A lone tryptophan, set in a helix among phenylalanines, leucines and basic side chains, is the most distinctive residue of this site on dynein light chain from Macrostomum lignano. The binder is a 64-residue minibinder in which a loop joins helix 1 to helix 2.

Target sequence: MDFLTAYEAIDTDFSGEITSEELEAYCRKHNYEDKFVEKWLRLFDHDNSGTITIEEFCETLGLVPKQEYMEKVQINREKSSGVMDGVKIITEDPDMTDELKEEIVQLARTAQEQFENERDIARYMKSELDAKFDRAWHVIVGRFQYGSFCTHEVGRLFHFYVVRNAILVWKTPDY

Starting binder sequence: QSLMELQEEAQYRRLFRIADRLDELIEAFPGFFPPEERRAALRRIAARLAPKFRKEFERRFLNQ

Here is the predicted structure of the unmutated complex.
Amino acid sequence: MDFLTAYEAIDTDFSGEITSEELEAYCRKHNYEDKFVEKWLRLFDHDNSGTITIEEFCETLGLVPKQEYMEKVQINREKSSGVMDGVKIITEDPDMTDELKEEIVQLARTAQEQFENERDIARYMKSELDAKFDRAWHVIVGRFQYGSFCTHEVGRLFHFYVVRNAILVWKTPDY
Amino acid sequence: QSLMELQEEAQYRRLFRIADRLDELIEAFPGFFPPEERRAALRRIAARLAPKFRKEFERRFLNQ
Repeated sequence: MDFLTAYEAIDTDFSGEITSEELEAYCRKHNYEDKFVEKWLRLFDHDNSGTITIEEFCETLGLVPKQEYMEKVQINREKSSGVMDGVKIITEDPDMTDELKEEIVQLARTAQEQFENERDIARYMKSELDAKFDRAWHVIVGRFQYGSFCTHEVGRLFHFYVVRNAILVWKTPDY
Repeated sequence: QSLMELQEEAQYRRLFRIADRLDELIEAFPGFFPPEERRAALRRIAARLAPKFRKEFERRFLNQ
């Protein structure tokens, strides 16, 4: 595995950015040490943004990113412009990053394009969240607003309305 | 001393530290960062340095 292939393995949605949350999930899935995330950020996160862009990674290592990858990144960067338009936030953990909220909303829009049934939307979203951000995510989808209260990991609670559904996602440890 | 010279010296110190940390990272996590990519990455970093700093960098990290 080369450095560019490693970056792309973490950036599965082609956002061109790796968050500390994505890196933590990747490290747990592959049994890397807890300190790996800190060392990775120390080396590559030069502006202390909490994210590592493909540009930062490549600048640090003197690499040129693959054209096919950057074409996908450009498409997703244009697509994500205004991704929060029409979103009504019902509840959020204040420690949740804007980047993660945008990824979840984008996933919710994609799910609602493919599926009409609330259960299928929830199943799709859970599968994608578990794959990208480690287990265990929980998803509830309903047509109307509803109350909820749950125990969750820090920065891992989001309840919002987008398109035609109120969607609640949260993460707990995987036992 | 010009702004350009100050920028070149700051870049030298930054890239030297990055090279030290790259070796530490590869040695600690060889399954993630392949050691066969080390030499190529360090050559690319060295190419970004002003000529007066490049020789010292190459001697330290690319010694042959």

All structures here are predictions, and every change in binding is a computational model's judgment of them, with nothing measured. Each step makes one mutation in the reference, the highest-scoring design up to that point. The first reference is the starting binder, which the model cannot place on the target with confidence.

Step 1 makes F32I in the binder's loop, and predicted binding is essentially unchanged. Neither phenylalanine nor isoleucine gives a reliable placement, so there are no contacts to compare. The starting binder remains the reference.

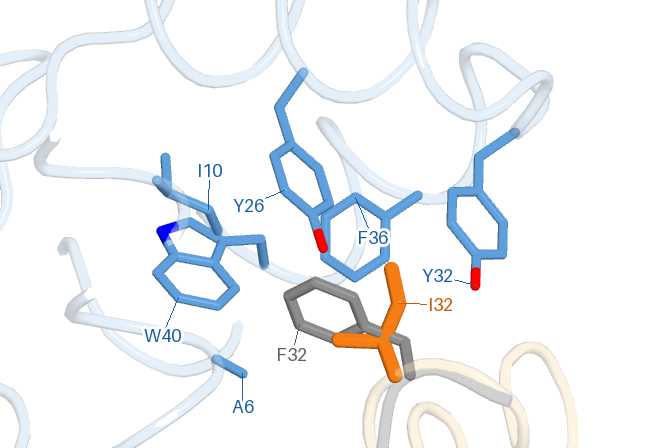
F32I, with the old side chain in gray, the new one in orange, and target residues A6, I10, Y26, Y32, F36 and W40 in blue. The close-ups each come from a single predicted structure, whose polar contacts are dashed; the text goes by what most predictions agree on, which may be fewer bonds.

Step 2, R21Q in helix 1, brings a large predicted gain. The binder now takes a definite position, with Q21 lying against target L43. Next to that leucine is target R42, so a plausible inference is that the original arginine brings like charges together, while neutral glutamine covers the leucine without that repulsion. R21Q is carried forward.

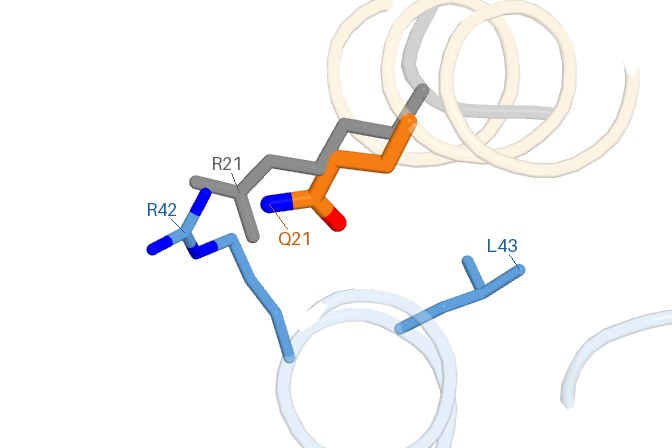
R21Q, shown with target R42 and L43.

In step 3, the loop mutation F29Y scores below the new reference. Both rings rest against target Y32 and F36, and tyrosine adds a hydrogen bond to the F36 backbone. Nearby, however, binder F32 leaves target M1 for I10, F36 and W40, and binder L25 loses target W40. The rearrangement may cost more than the hydrogen bond returns, and the mutation is dropped.

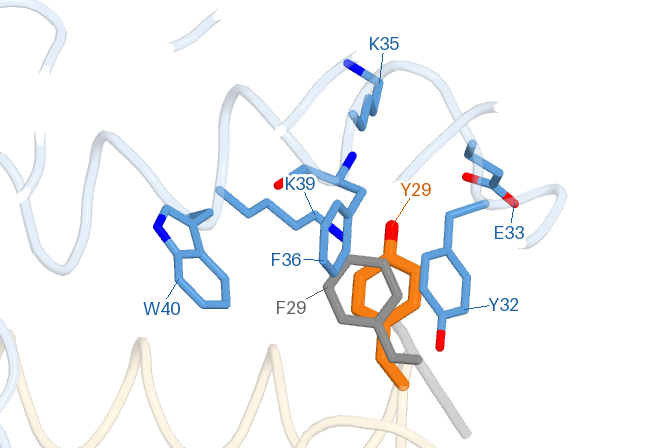
F29Y among target Y32, E33, K35, F36, K39 and W40.

Step 4 puts A41Y into helix 2, and the result is a large predicted loss. The alanine only grazes target F3 and L61, and with tyrosine the model no longer finds a trustworthy placement. Light contact need not mean spare room: the methyl group probably sits in a gap too narrow for a ring.

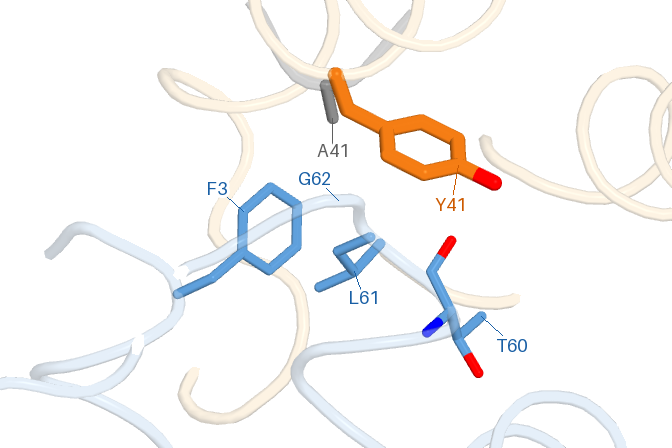
A41Y laid onto the earlier design's pose, with target F3, T60, L61 and G62.

Step 5, E37H in helix 2, makes a poorer predicted binder. The glutamate lies along target D2 and F3 and hydrogen-bonds to the F3 backbone. Histidine keeps both neighbors but loses the bond, and binder F32 also lets go of target M1. Backbone NH groups near the start of a helix often lack partners, which may be why a carboxylate suits this spot.

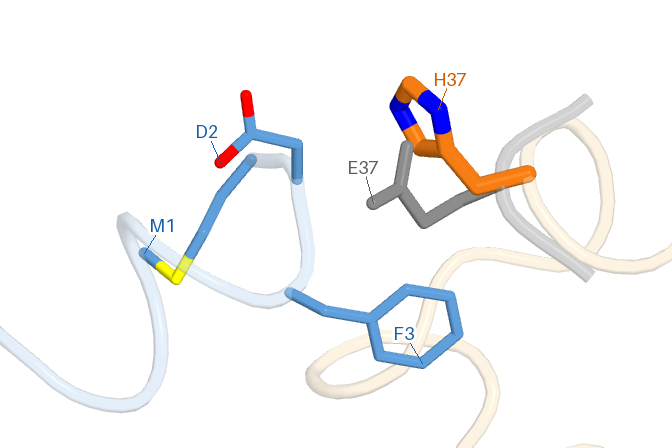
E37H beside target M1, D2 and F3.

With I18L in helix 1, step 6 gives a predicted loss. Either isomer touches target L43 and T60, but with leucine the salt bridges from binder R14 and R48 to target E59 both disappear. Moving the side chain's branch point may shift how the helices sit, enough to disturb charge pairs elsewhere.

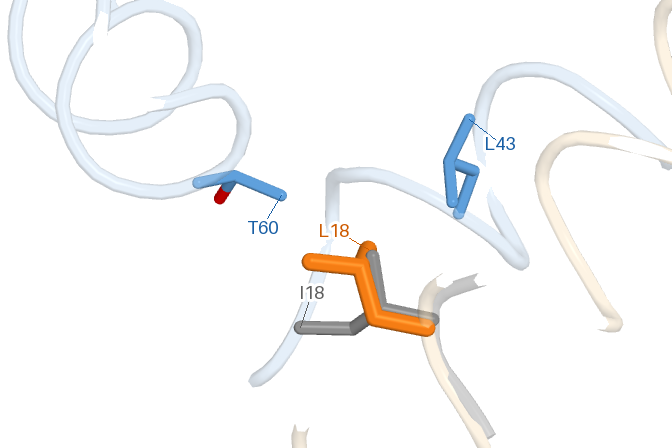
I18L with target L43 and T60.

Step 7 tries A28Q at the end of helix 1, and it scores below the reference. A nonpolar contact with target K39 becomes a hydrogen bond to the same lysine. Although binder F32 finds new partners, it loses its backbone bond to target M1, while binder L22 and L25 come away from target L43 and W40, respectively. A surface hydrogen bond competes with water and probably cannot repay that packing.

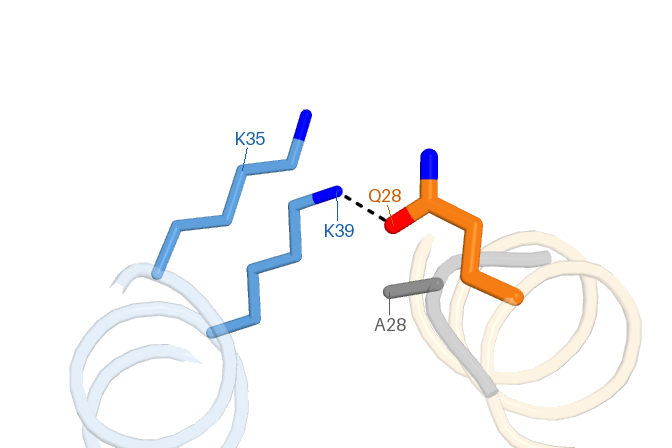
A28Q near target K35 and K39.

In step 8, E37D produces a predicted loss. Aspartate has the same charge as glutamate and still meets target D2 and F3, but the hydrogen bond to the F3 backbone is gone. Charge alone is therefore insufficient, and the likely explanation is reach, since aspartate is one methylene shorter.

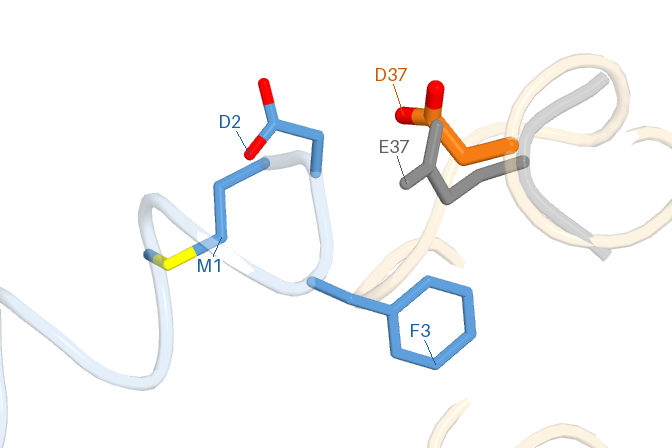
E37D alongside target M1, D2 and F3.

Step 9, E37F, scores far below the reference. The ring touches target F3 but gives up D2 and cannot accept the backbone hydrogen bond. Binder L22 also loses target F3, and binder F32 loses target M1, which binder P34 now contacts. All three replacements for E37 lack the same hydrogen bond, strengthening the inference that it matters.

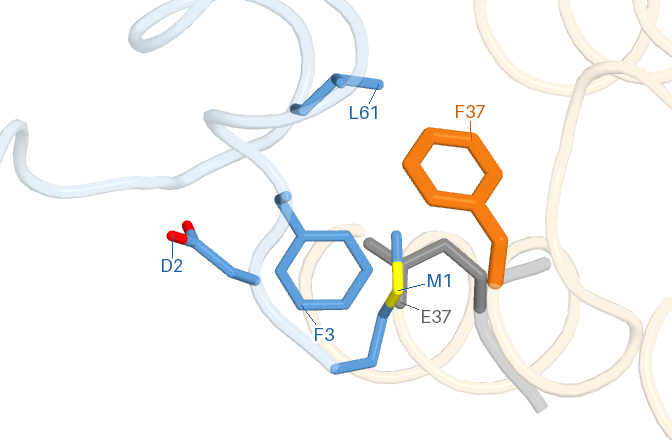
E37F with target M1, D2, F3 and L61.

Step 10 makes F32D in the loop and yields a much poorer predicted binder. The phenylalanine nestles among target M1, A6 and Y32, whereas aspartate retains only the main-chain hydrogen bond with M1. The whole binder shifts, its L22 leaving target L43 and L61 and its L25 leaving target K39. A small charged group seems ill suited to this nonpolar patch. The unchanged result for F32I says little here, since that comparison involves two designs that cannot be reliably placed.

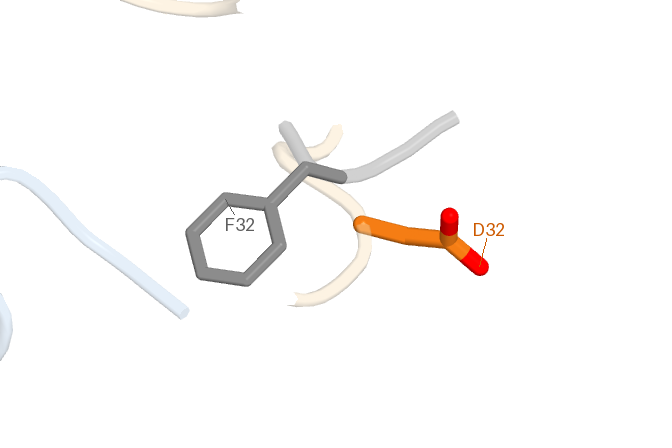
F32D, with the old binder laid onto the new pose and no target residue close enough to draw.

A predicted loss follows R14N in helix 1 at step 11. The arginine forms a salt bridge with target E59, while the shorter, neutral asparagine makes no lasting contact with the target. Added contacts from binder Q21 and F32 do not compensate, which suggests that the charge pair is worth keeping.

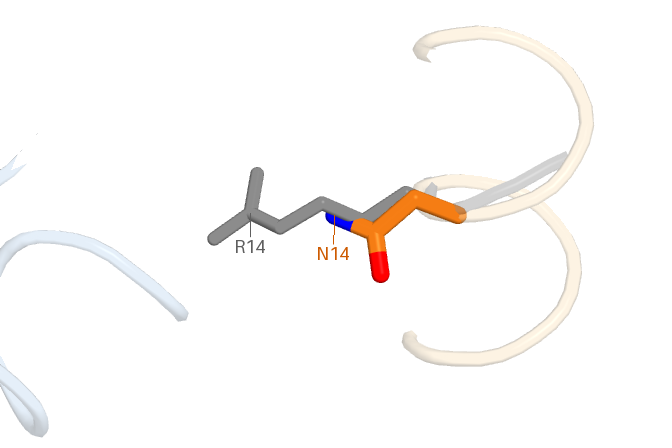
R14N, with the old binder laid onto the new pose and no target residue within drawing range.

Step 12, F33Y in the loop, causes a large predicted loss. Phenylalanine contacts target D2, F3 and A6, and tyrosine keeps only F3. Binder L22 also parts from target L61, and binder L25 from target K39. The sole chemical difference is a hydroxyl, so the ring probably occupies a snug space with neither room nor a partner for a polar tip.

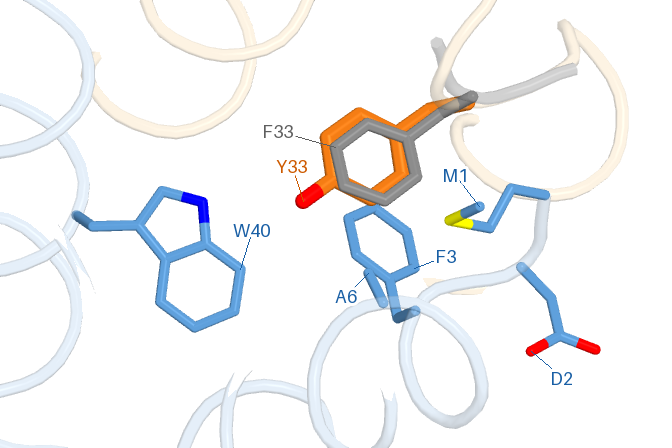
F33Y among target M1, D2, F3, A6 and W40.

In step 13, A28Y scores below the reference. Tyrosine keeps the alanine's contact with target K39 and extends to K35. Binder Q21 and F32 pick up contacts too, while binder F33 loses target D2. The contacts do not clearly explain the outcome, though both larger residues tried at position 28 fare worse than alanine.

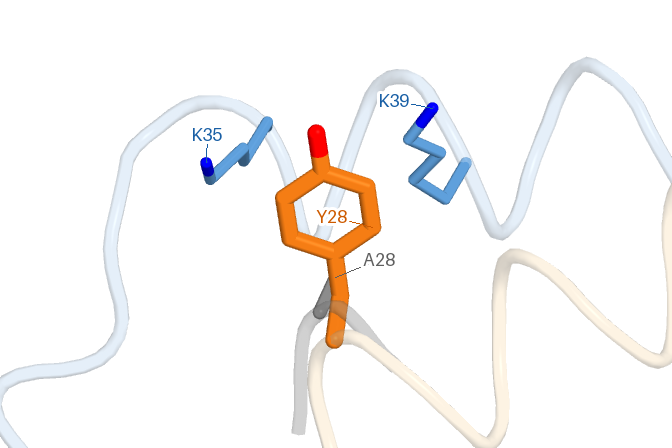
A28Y next to target K35 and K39.

Step 14 introduces Q7E in helix 1 and gives a better predicted binder. Neither side chain engages the target in any sustained way, so contacts offer no explanation. A negative charge early in a helix can stabilize it, or might complement the binder's many arginines, but both ideas are conjecture. The reference becomes R21Q+Q7E.

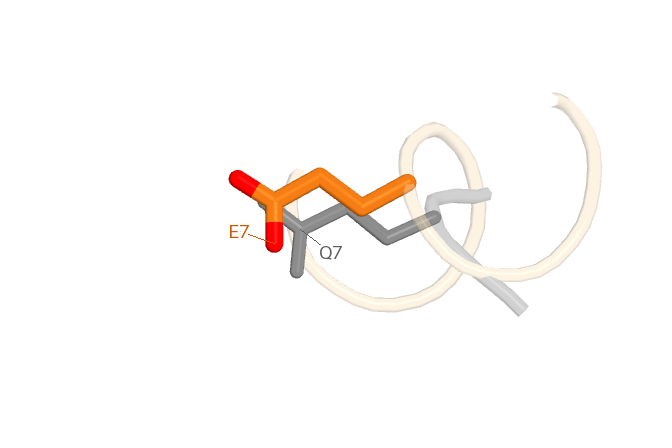
Q7E, with no target residue near enough to be shown.

Step 15, R48Q in helix 2, is a predicted loss against that reference. The arginine forms a salt bridge with target E59 and hydrogen-bonds to the backbone of E59 and T60. Glutamine merely brushes target E59 and G62. Binder R14 loses its own bridge to E59 as well, and binder I18 slips off target L43, so R48 appears to steady this whole end of the interface.

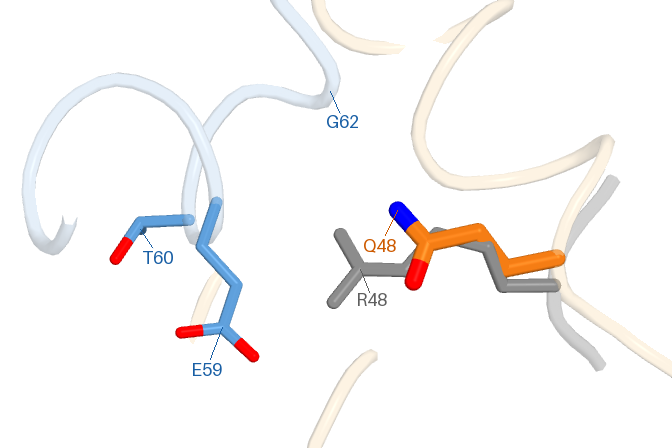
R48Q with target E59, T60 and G62.

At step 16, the loop mutation F29Q scores above the reference. Glutamine lies against target Y32 and F36 just as phenylalanine does, and the differences appear around it. Binder E24 now leans on target K39, binder A28 moves from K39 to target K35 and F36, and binder F33 releases target D2. A slimmer, flexible side chain may let the end of helix 1 settle more comfortably. F29Q joins the reference.

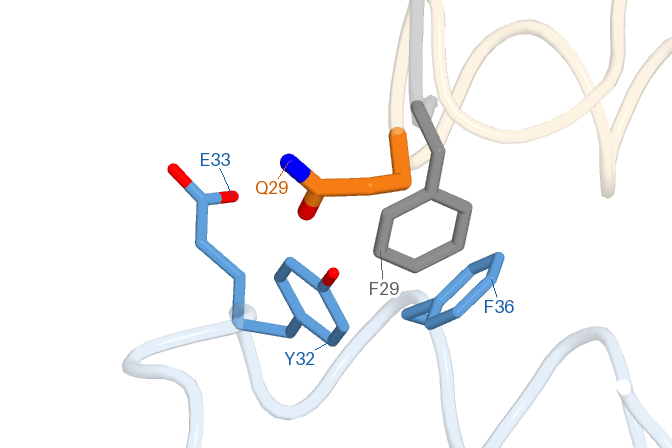
F29Q beside target Y32, E33 and F36.

Step 17 makes Y12K in helix 1, and it scores about level with the reference. Neither residue has a persistent partner on the target, which fits the indifference to so different a side chain. The mutation is not kept.

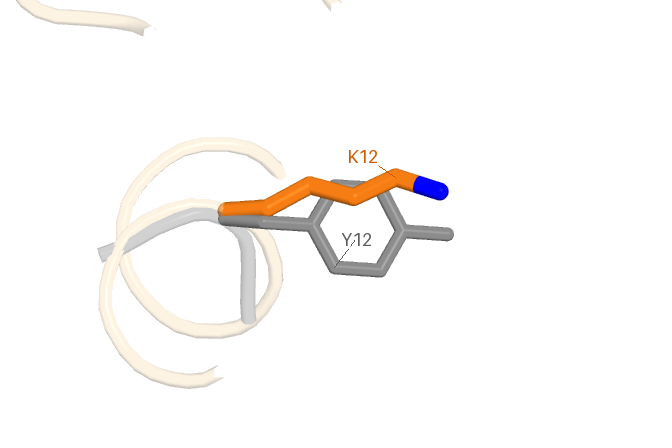
Y12K, with no target residue close enough to appear.

In step 18, Q29H gives a poorer predicted binder. Histidine still contacts target Y32 and F36. Binder F33 regains target D2 but loses F36, and binder P34 loses target M1. Phenylalanine, tyrosine and histidine all touch the same two target residues as glutamine yet rank beneath it, suggesting that a rigid ring here hinders the fit of the surrounding loop.

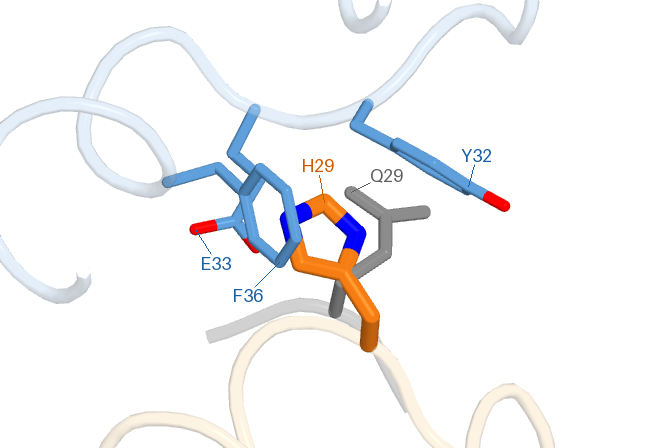
Q29H with target Y32, E33 and F36.

The best design overall is Q7E+R21Q+F29Q, which scores far above the start and has a confidently predicted interface.

Final binder sequence: QSLMELEEEAQYRRLFRIADQLDELIEAQPGFFPPEERRAALRRIAARLAPKFRKEFERRFLNQ

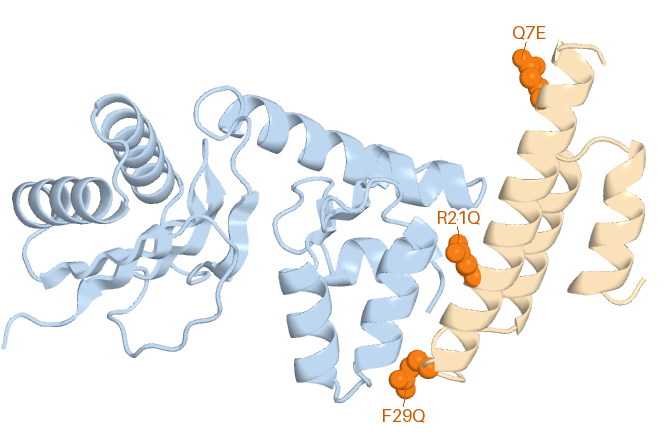
The final complex, with the target in pale blue, the binder in pale orange, and the side chains changed by Q7E, R21Q and F29Q as orange spheres.

Against this target, the predictions favor a nonpolar center held by well-placed polar groups. On helix 1, binder I18, L22 and L25 cover the surface formed by target F3, F36, W40, L43, T60 and L61, with isoleucine preferred to leucine at 18. In the loop, binder F32 and F33 meet the target's N-terminal residues and aromatic cluster, and the F32 backbone bonds to target M1.

Around that center, the predictions favor long side chains with matching chemistry. Binder E37 reaches the backbone of target F3 despite the nearby negative charge of D2. Binder R14 and R48 pair with target E59, and binder R44 bonds to the backbone of target L61 and G62. Facing basic target K39 and R42, binder E24 supplies salt bridges, and neutral glutamine is strongly preferred to arginine at 21. The roles of binder L22, E24, L25 and R44 rest on modelled contacts alone, since none is mutated. Glutamine is also favored at binder position 29, as is glutamate at 7, for no visible structural reason.

The predictions argue against bulk at binder positions 28 and 41, a ring at 29, aspartate at 32, a hydroxyl on the ring at 33, and replacements at 14, 37 or 48 that can no longer bond to their polar partners on the target.